Tuning a nanobody against a yippee-like protein

The target is a yippee-like protein from Tremellales: MGKQYRVYLAGESVFVCRQCGNHLAVGESVISKQFHGQHGRALLVDHAVNVYCGKADEREMRTGKHTVRDVSCKVCHTVLGWKYDLAYEFEQKYKENKYILEREMITERPEGRRDAKPRIEEVAMLSRRSPA

The starting binder is a nanobody of 119 residues: EVQLVESGGGLVQAGGSLRLFCAASGFPFSKYPSAWLRQAPGKRREWVALIFEDGNIIYAKSVKDRFTISRDNAKNTVSLQMNSLKPEDTAIYFCAKPDSPRDHKFDSWGQGTQVTVSS

Modelled complex:
Amino acid sequence: MGKQYRVYLAGESVFVCRQCGNHLAVGESVISKQFHGQHGRALLVDHAVNVYCGKADEREMRTGKHTVRDVSCKVCHTVLGWKYDLAYEFEQKYKENKYILEREMITERPEGRRDAKPRIEEVAMLSRRSPA
Amino acid sequence: EVQLVESGGGLVQAGGSLRLFCAASGFPFSKYPSAWLRQAPGKRREWVALIFEDGNIIYAKSVKDRFTISRDNAKNTVSLQMNSLKPEDTAIYFCAKPDSPRDHKFDSWGQGTQVTVSS
């Protein structure tokens, strides 16, 4: 039986998927707000929840060659950005295992005072993605 | 003229401490992230610690909990407190910045300061 679990984050700010409101990252996990995605400003974040990664792809970027994976919302399947698997330049390796979330694909839910603790809830099986 | 001048290196016994300083000039320091890089003999240069313009910090796994980066925007300095030093920390340490504040390519650095940790 395929069951899906959804994480609900708490904190002073929470970033969510703009399309469906799914929680993605707490404000405290944001390393920098001044990165660039495909279509504008992006966040570099330490950890994201409720996402899945696509195939590894090598890309030539302004900061050099990287291996990345597209990162998609687990609920609505919107592509949100990418995860850095490998940075070929040694000065860029600080990005490895970090996420880019594109600003235009997310929104900041104001102050999460009512959600004092993170929680995990079982939800209905998502129809788009089968277990491996 | 952009300048990054590292200082504070020296010879120290294993388990000891050193504090490195970087004096920056010629650019709007507070708008840029700052980094410490190091290069040991025969090895590639690697990142050690980064402090972003909004104060967020990341450390390399090998130095986490032993090194502390800090920044003083009033004095245009970034520093690195190094505690519990090990022989493998022996390297030339460089203070670095990107050419553009939004670029995060740490490709400008000073002459470096030598840190030697003896056992």

The site combines a helical stretch of the target, F90 to Y94, with loops that include V30 to H36 and R62. The nanobody's framework meets the helix, its second binding loop (CDR2) spans target I31 and Y94, and its third (CDR3) reaches toward target H36 and R62. Numbering runs sequentially along each chain and follows no antibody scheme.

All structures and binding effects here are computed estimates, not measurements. Each variant makes one swap in the incumbent, the best binder so far.

We begin with L50F in CDR2, where the leucine rests against target Y94. This variant is predicted to be a weaker binder than the starting design, so L50 stays. It cannot be placed reliably on the target, which leaves the cause open, though a phenyl ring may be too bulky beside Y94.

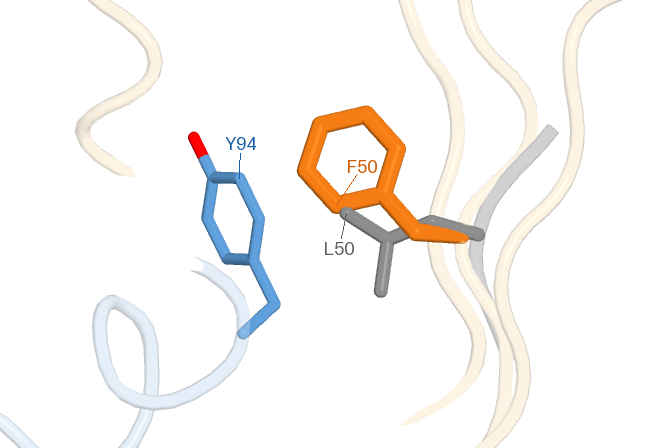
L50F beside target Y94, with the old side chain in gray, the new one in orange and the target in blue. Each close-up shows one of several predicted models, with close polar atoms joined by dashes; the text counts only contacts that most of the models share.

R102Y replaces a CDR3 arginine that lies against target H36 and hydrogen bonds to it. The change is predicted to help binding and is carried forward. The tyrosine touches target Q34, H36 and R41, while binder E53 gains a hydrogen bond to target S32. A neutral ring probably covers this patch better, and it removes a positive charge from the neighborhood of R41.

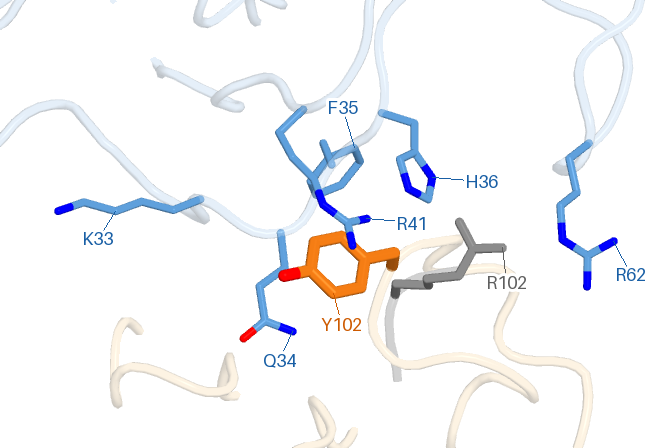
R102Y with target K33 to H36, R41 and R62.

Y102F takes the hydroxyl off that tyrosine, which sits on target Q34, H36 and R41. The computed effect on binding, judged against the incumbent, is about neutral, and Y102 stays. Phenylalanine keeps Q34 and H36 but loses R41, suggesting that the ring matters more than its hydroxyl.

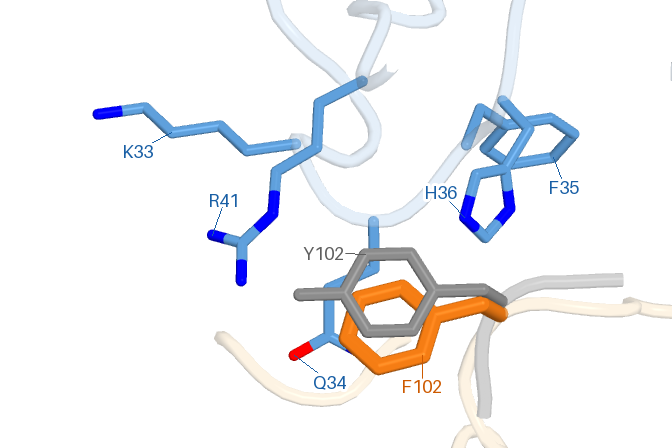
Y102F with target K33 to H36 and R41.

F52Y adds a hydroxyl to a CDR2 ring nestled among target I31, S32, F35 and Y94. Here predicted binding suffers badly, and F52 is kept. No dependable bound structure emerges. A plausible reading is that this largely nonpolar pocket offers the hydroxyl neither room nor a hydrogen bonding partner.

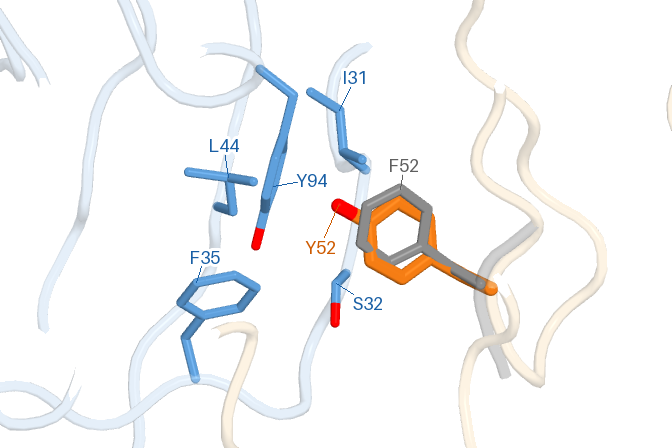
F52Y laid onto the earlier design's pose, among target I31, S32, F35, L44 and Y94.

Y102W puts a larger ring where the tyrosine meets target Q34, H36 and R41. The variant shows essentially unchanged binding in the prediction, so the incumbent stands. Tryptophan touches the same residues, and its extra surface apparently fits without adding much.

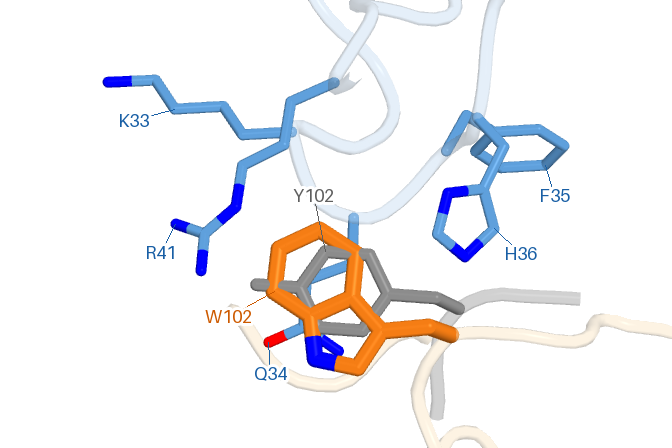
Y102W with target K33 to H36 and R41.

D54G removes a CDR2 aspartate that only grazes target K33. Predicted affinity improves over the incumbent, and the swap is kept. The glycine makes no lasting contact, but neighboring E53 gains a hydrogen bond to the backbone of target K33, and binder I58 settles against target I31. Glycine allows backbone angles that other residues resist, so it may help the loop seat itself.

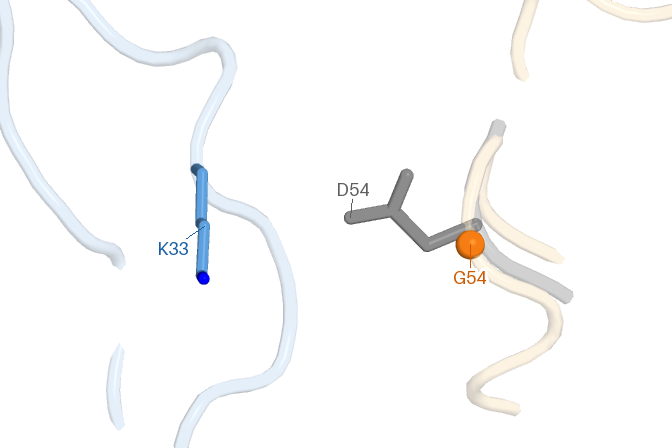
D54G near target K33.

Y102Q puts a flexible amide in place of the tyrosine, which in this incumbent lies on target Q34, H36 and R41 and also hydrogen bonds to R41. The variant is a weaker predicted binder and is set aside. Glutamine reaches only Q34 and H36. Binder H104 gains a backbone hydrogen bond to target Y94, but binder K31, E53 and P101 lose hydrogen bonds to target K33 or Q34. The ring may steady the fit along this whole loop.

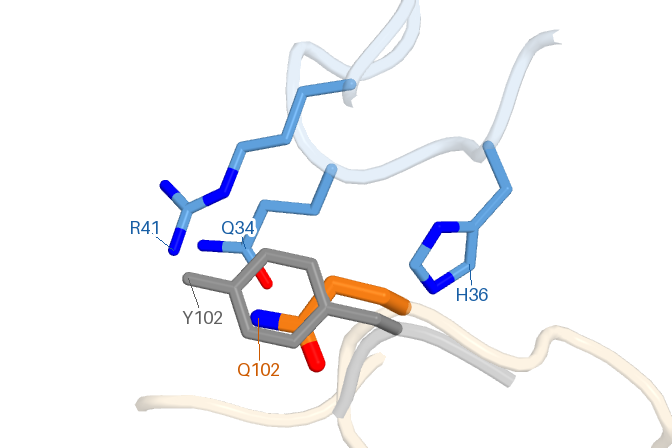
Y102Q with target Q34, H36 and R41.

Y102K brings a positive charge to the tyrosine's place on target Q34, H36 and R41. The change is expected to hurt binding, so Y102 remains. Lysine rests only on H36, and its charge sits close to R41, which probably repels it. Binder H104 again gains its bond to target Y94, but binder K31 and E53 lose hydrogen bonds to the target loop, and binder I58 slips off Y94.

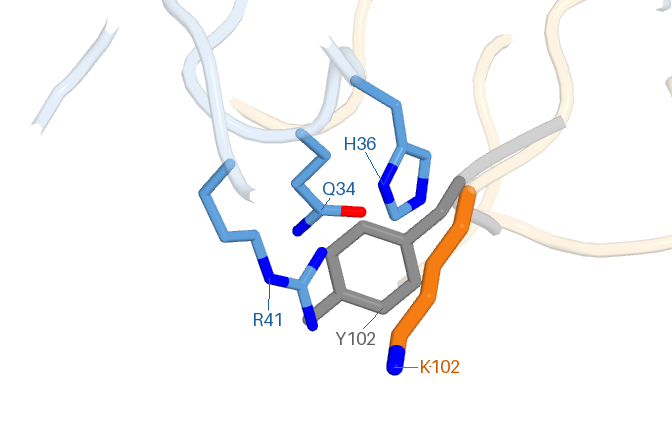
Y102K with target Q34, H36 and R41.

I58L moves the branch point of a CDR2 side chain that touches target I31, Y94 and K98. The modelled effect on binding is an improvement, making this the new incumbent. Leucine has the same partners, and framework E46 picks up a contact with target F90. The contacts do not clearly explain the gain, though leucine's shape may fit more comfortably.

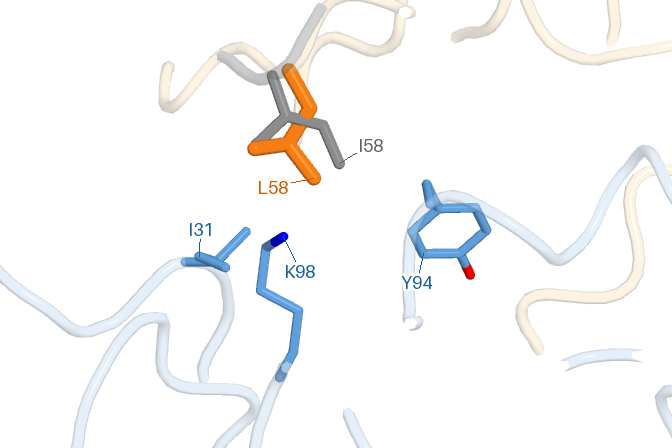
I58L among target I31, Y94 and K98.

N56T replaces a CDR2 asparagine that leans on target I31 and hydrogen bonds to the backbone of V30 and I31. Predicted binding is largely unaffected, and N56 stays. Threonine still touches I31 but makes neither bond. Perhaps those bonds are worth little more than the ones water would supply.

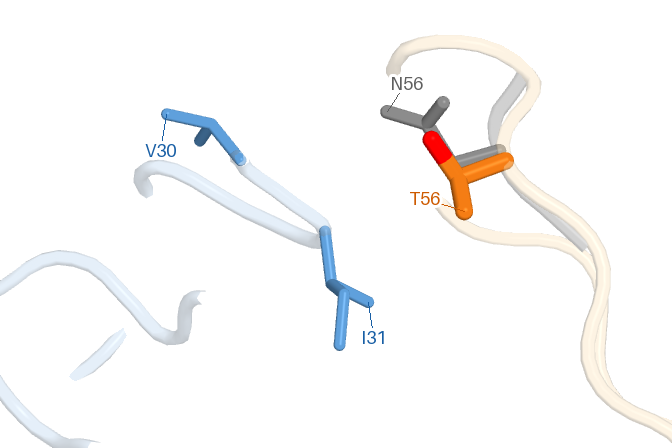
N56T beside target V30 and I31.

E53N shortens and neutralizes a CDR2 glutamate that lies against target Q34 and hydrogen bonds to S32 and the backbone of K33. The variant shows reduced binding in the prediction and is dropped. Asparagine trades those contacts for a hydrogen bond to Q34, while binder K31 and P101 lose their backbone bonds to that same residue. The new amide may be competing with them.

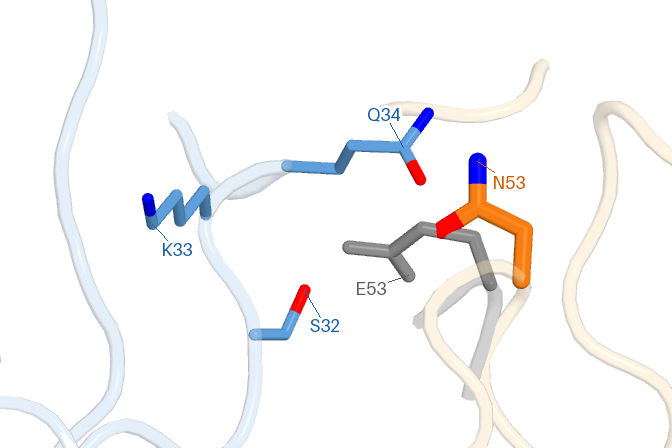
E53N with target S32, K33 and Q34.

Y102R restores the starting arginine, replacing the ring that covers target Q34, H36 and R41 and its hydrogen bond to R41. Computed affinity falls below the incumbent's, and the tyrosine stays. Arginine touches Q34 and H36 but, like lysine, brings a positive charge near R41. Binder H104 gains contacts, while binder K31, E53 and P101 lose hydrogen bonds. Since neutral glutamine also fares worse, the missing ring probably matters alongside any repulsion.

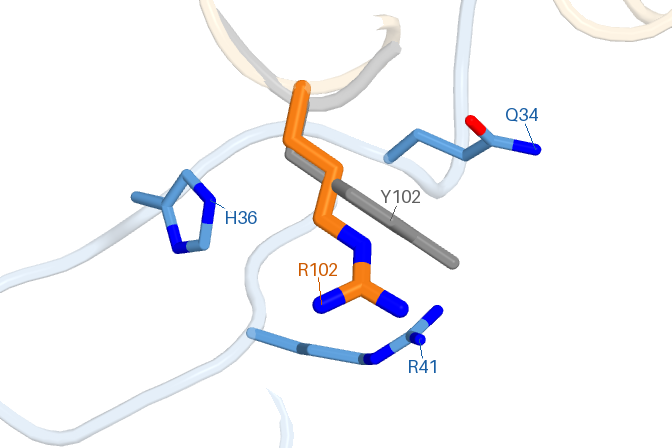
Y102R with target Q34, H36 and R41.

P33V changes a proline in the first binding loop, CDR1, that has no consistent contact with the target. This variant is predicted to be a stronger binder and becomes the incumbent. Valine makes no consistent contact either, so the contacts offer no explanation. Releasing proline's constraint on the backbone could help indirectly.

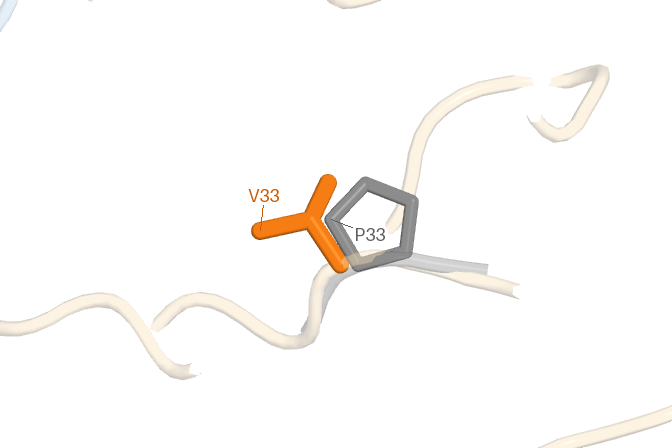
P33V, with no target residue close enough to be drawn.

E53I puts a nonpolar side chain where the glutamate bonds to target S32 and K33 and rests on Q34. The change is about neutral for predicted binding, and E53 stays. Isoleucine loses the hydrogen bonds but still lies against Q34. In CDR3, D99 takes over from D103 in a salt bridge to target R62, Y102 gains contacts with target F35 and R62, and F106 leaves target Y94. Taken with E53N, this suggests that lying against Q34 matters more than charge, although the CDR3 shifts may be compensating.

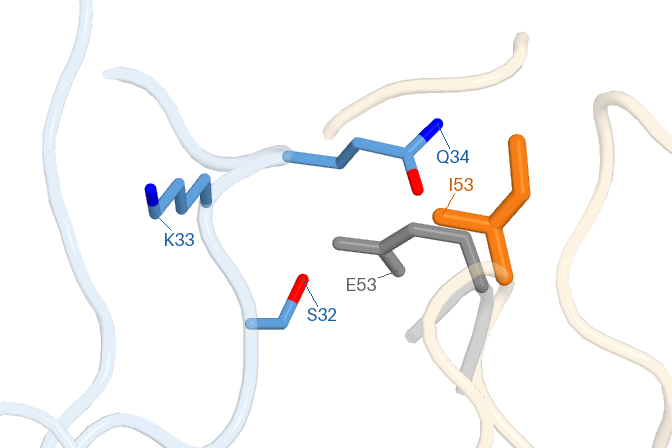
E53I with target S32, K33 and Q34.

L58H sets a polar ring where the leucine meets target I31, Y94 and K98. The predicted effect on binding is a large reduction, so L58 remains. Histidine keeps only I31. Binder N56 also loses its bonds to the target backbone, and binder F106 comes off Y94. A flat, polar side chain is probably a poor match for a surface that accommodates both leucine and isoleucine.

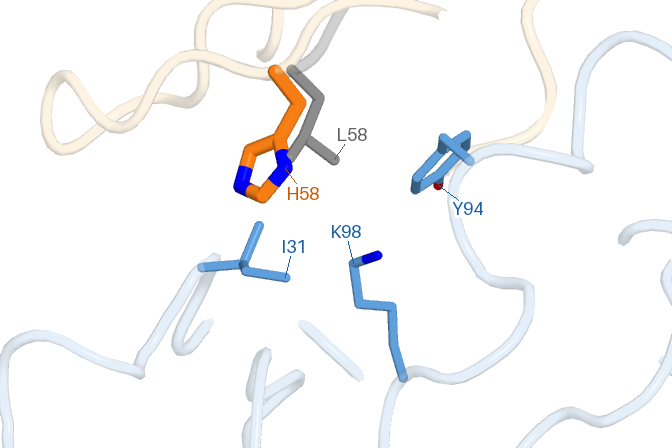
L58H among target I31, Y94 and K98.

F52R puts a long, charged side chain in place of the ring between target I31, S32, F35 and Y94. Modelled binding suffers severely, and F52 stays. The variant has no trustworthy placement from which to read contacts. As with tyrosine, the likely trouble is a larger, more polar group in a snug, greasy pocket.

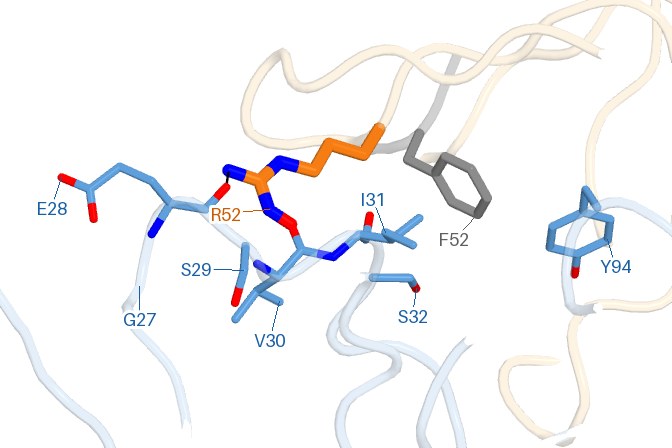
F52R with target G27 to S32 and Y94.

The best design overall carries P33V, D54G, I58L and R102Y, and is predicted to bind far better than the start: EVQLVESGGGLVQAGGSLRLFCAASGFPFSKYVSAWLRQAPGKRREWVALIFEGGNILYAKSVKDRFTISRDNAKNTVSLQMNSLKPEDTAIYFCAKPDSPYDHKFDSWGQGTQVTVSS

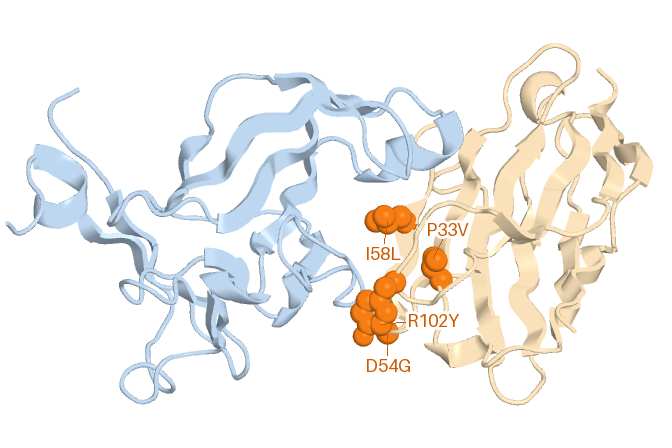
The final complex, with the target in pale blue, the binder in pale orange and side chains that differ from the start as orange spheres.

The predictions favor a closely fitted nonpolar core around target I31, F35 and Y94, supplied by binder W47, L50, F52, L58 and F106. Of the residues tried, phenylalanine does best at binder position 52 and leucine at 50 and 58. Position 102 favors an aromatic ring against target Q34 and H36, with tyrosine, phenylalanine and tryptophan about equal. Salt bridges from binder R45 to target E91, and from binder D103 and D107 to target R62, flank the core, though no swap tests them directly.

Elsewhere on the binder, position 53 accepts glutamate or isoleucine, both lying against target Q34, and position 56 accepts asparagine or threonine against target I31. Glycine at 54 and valine at 33 are favored without any lasting target contact. The predictions argue against an aromatic ring at 50, a hydroxyl or charge at 52, asparagine at 53, histidine at 58, and flexible polar or positive side chains at 102, next to target R41.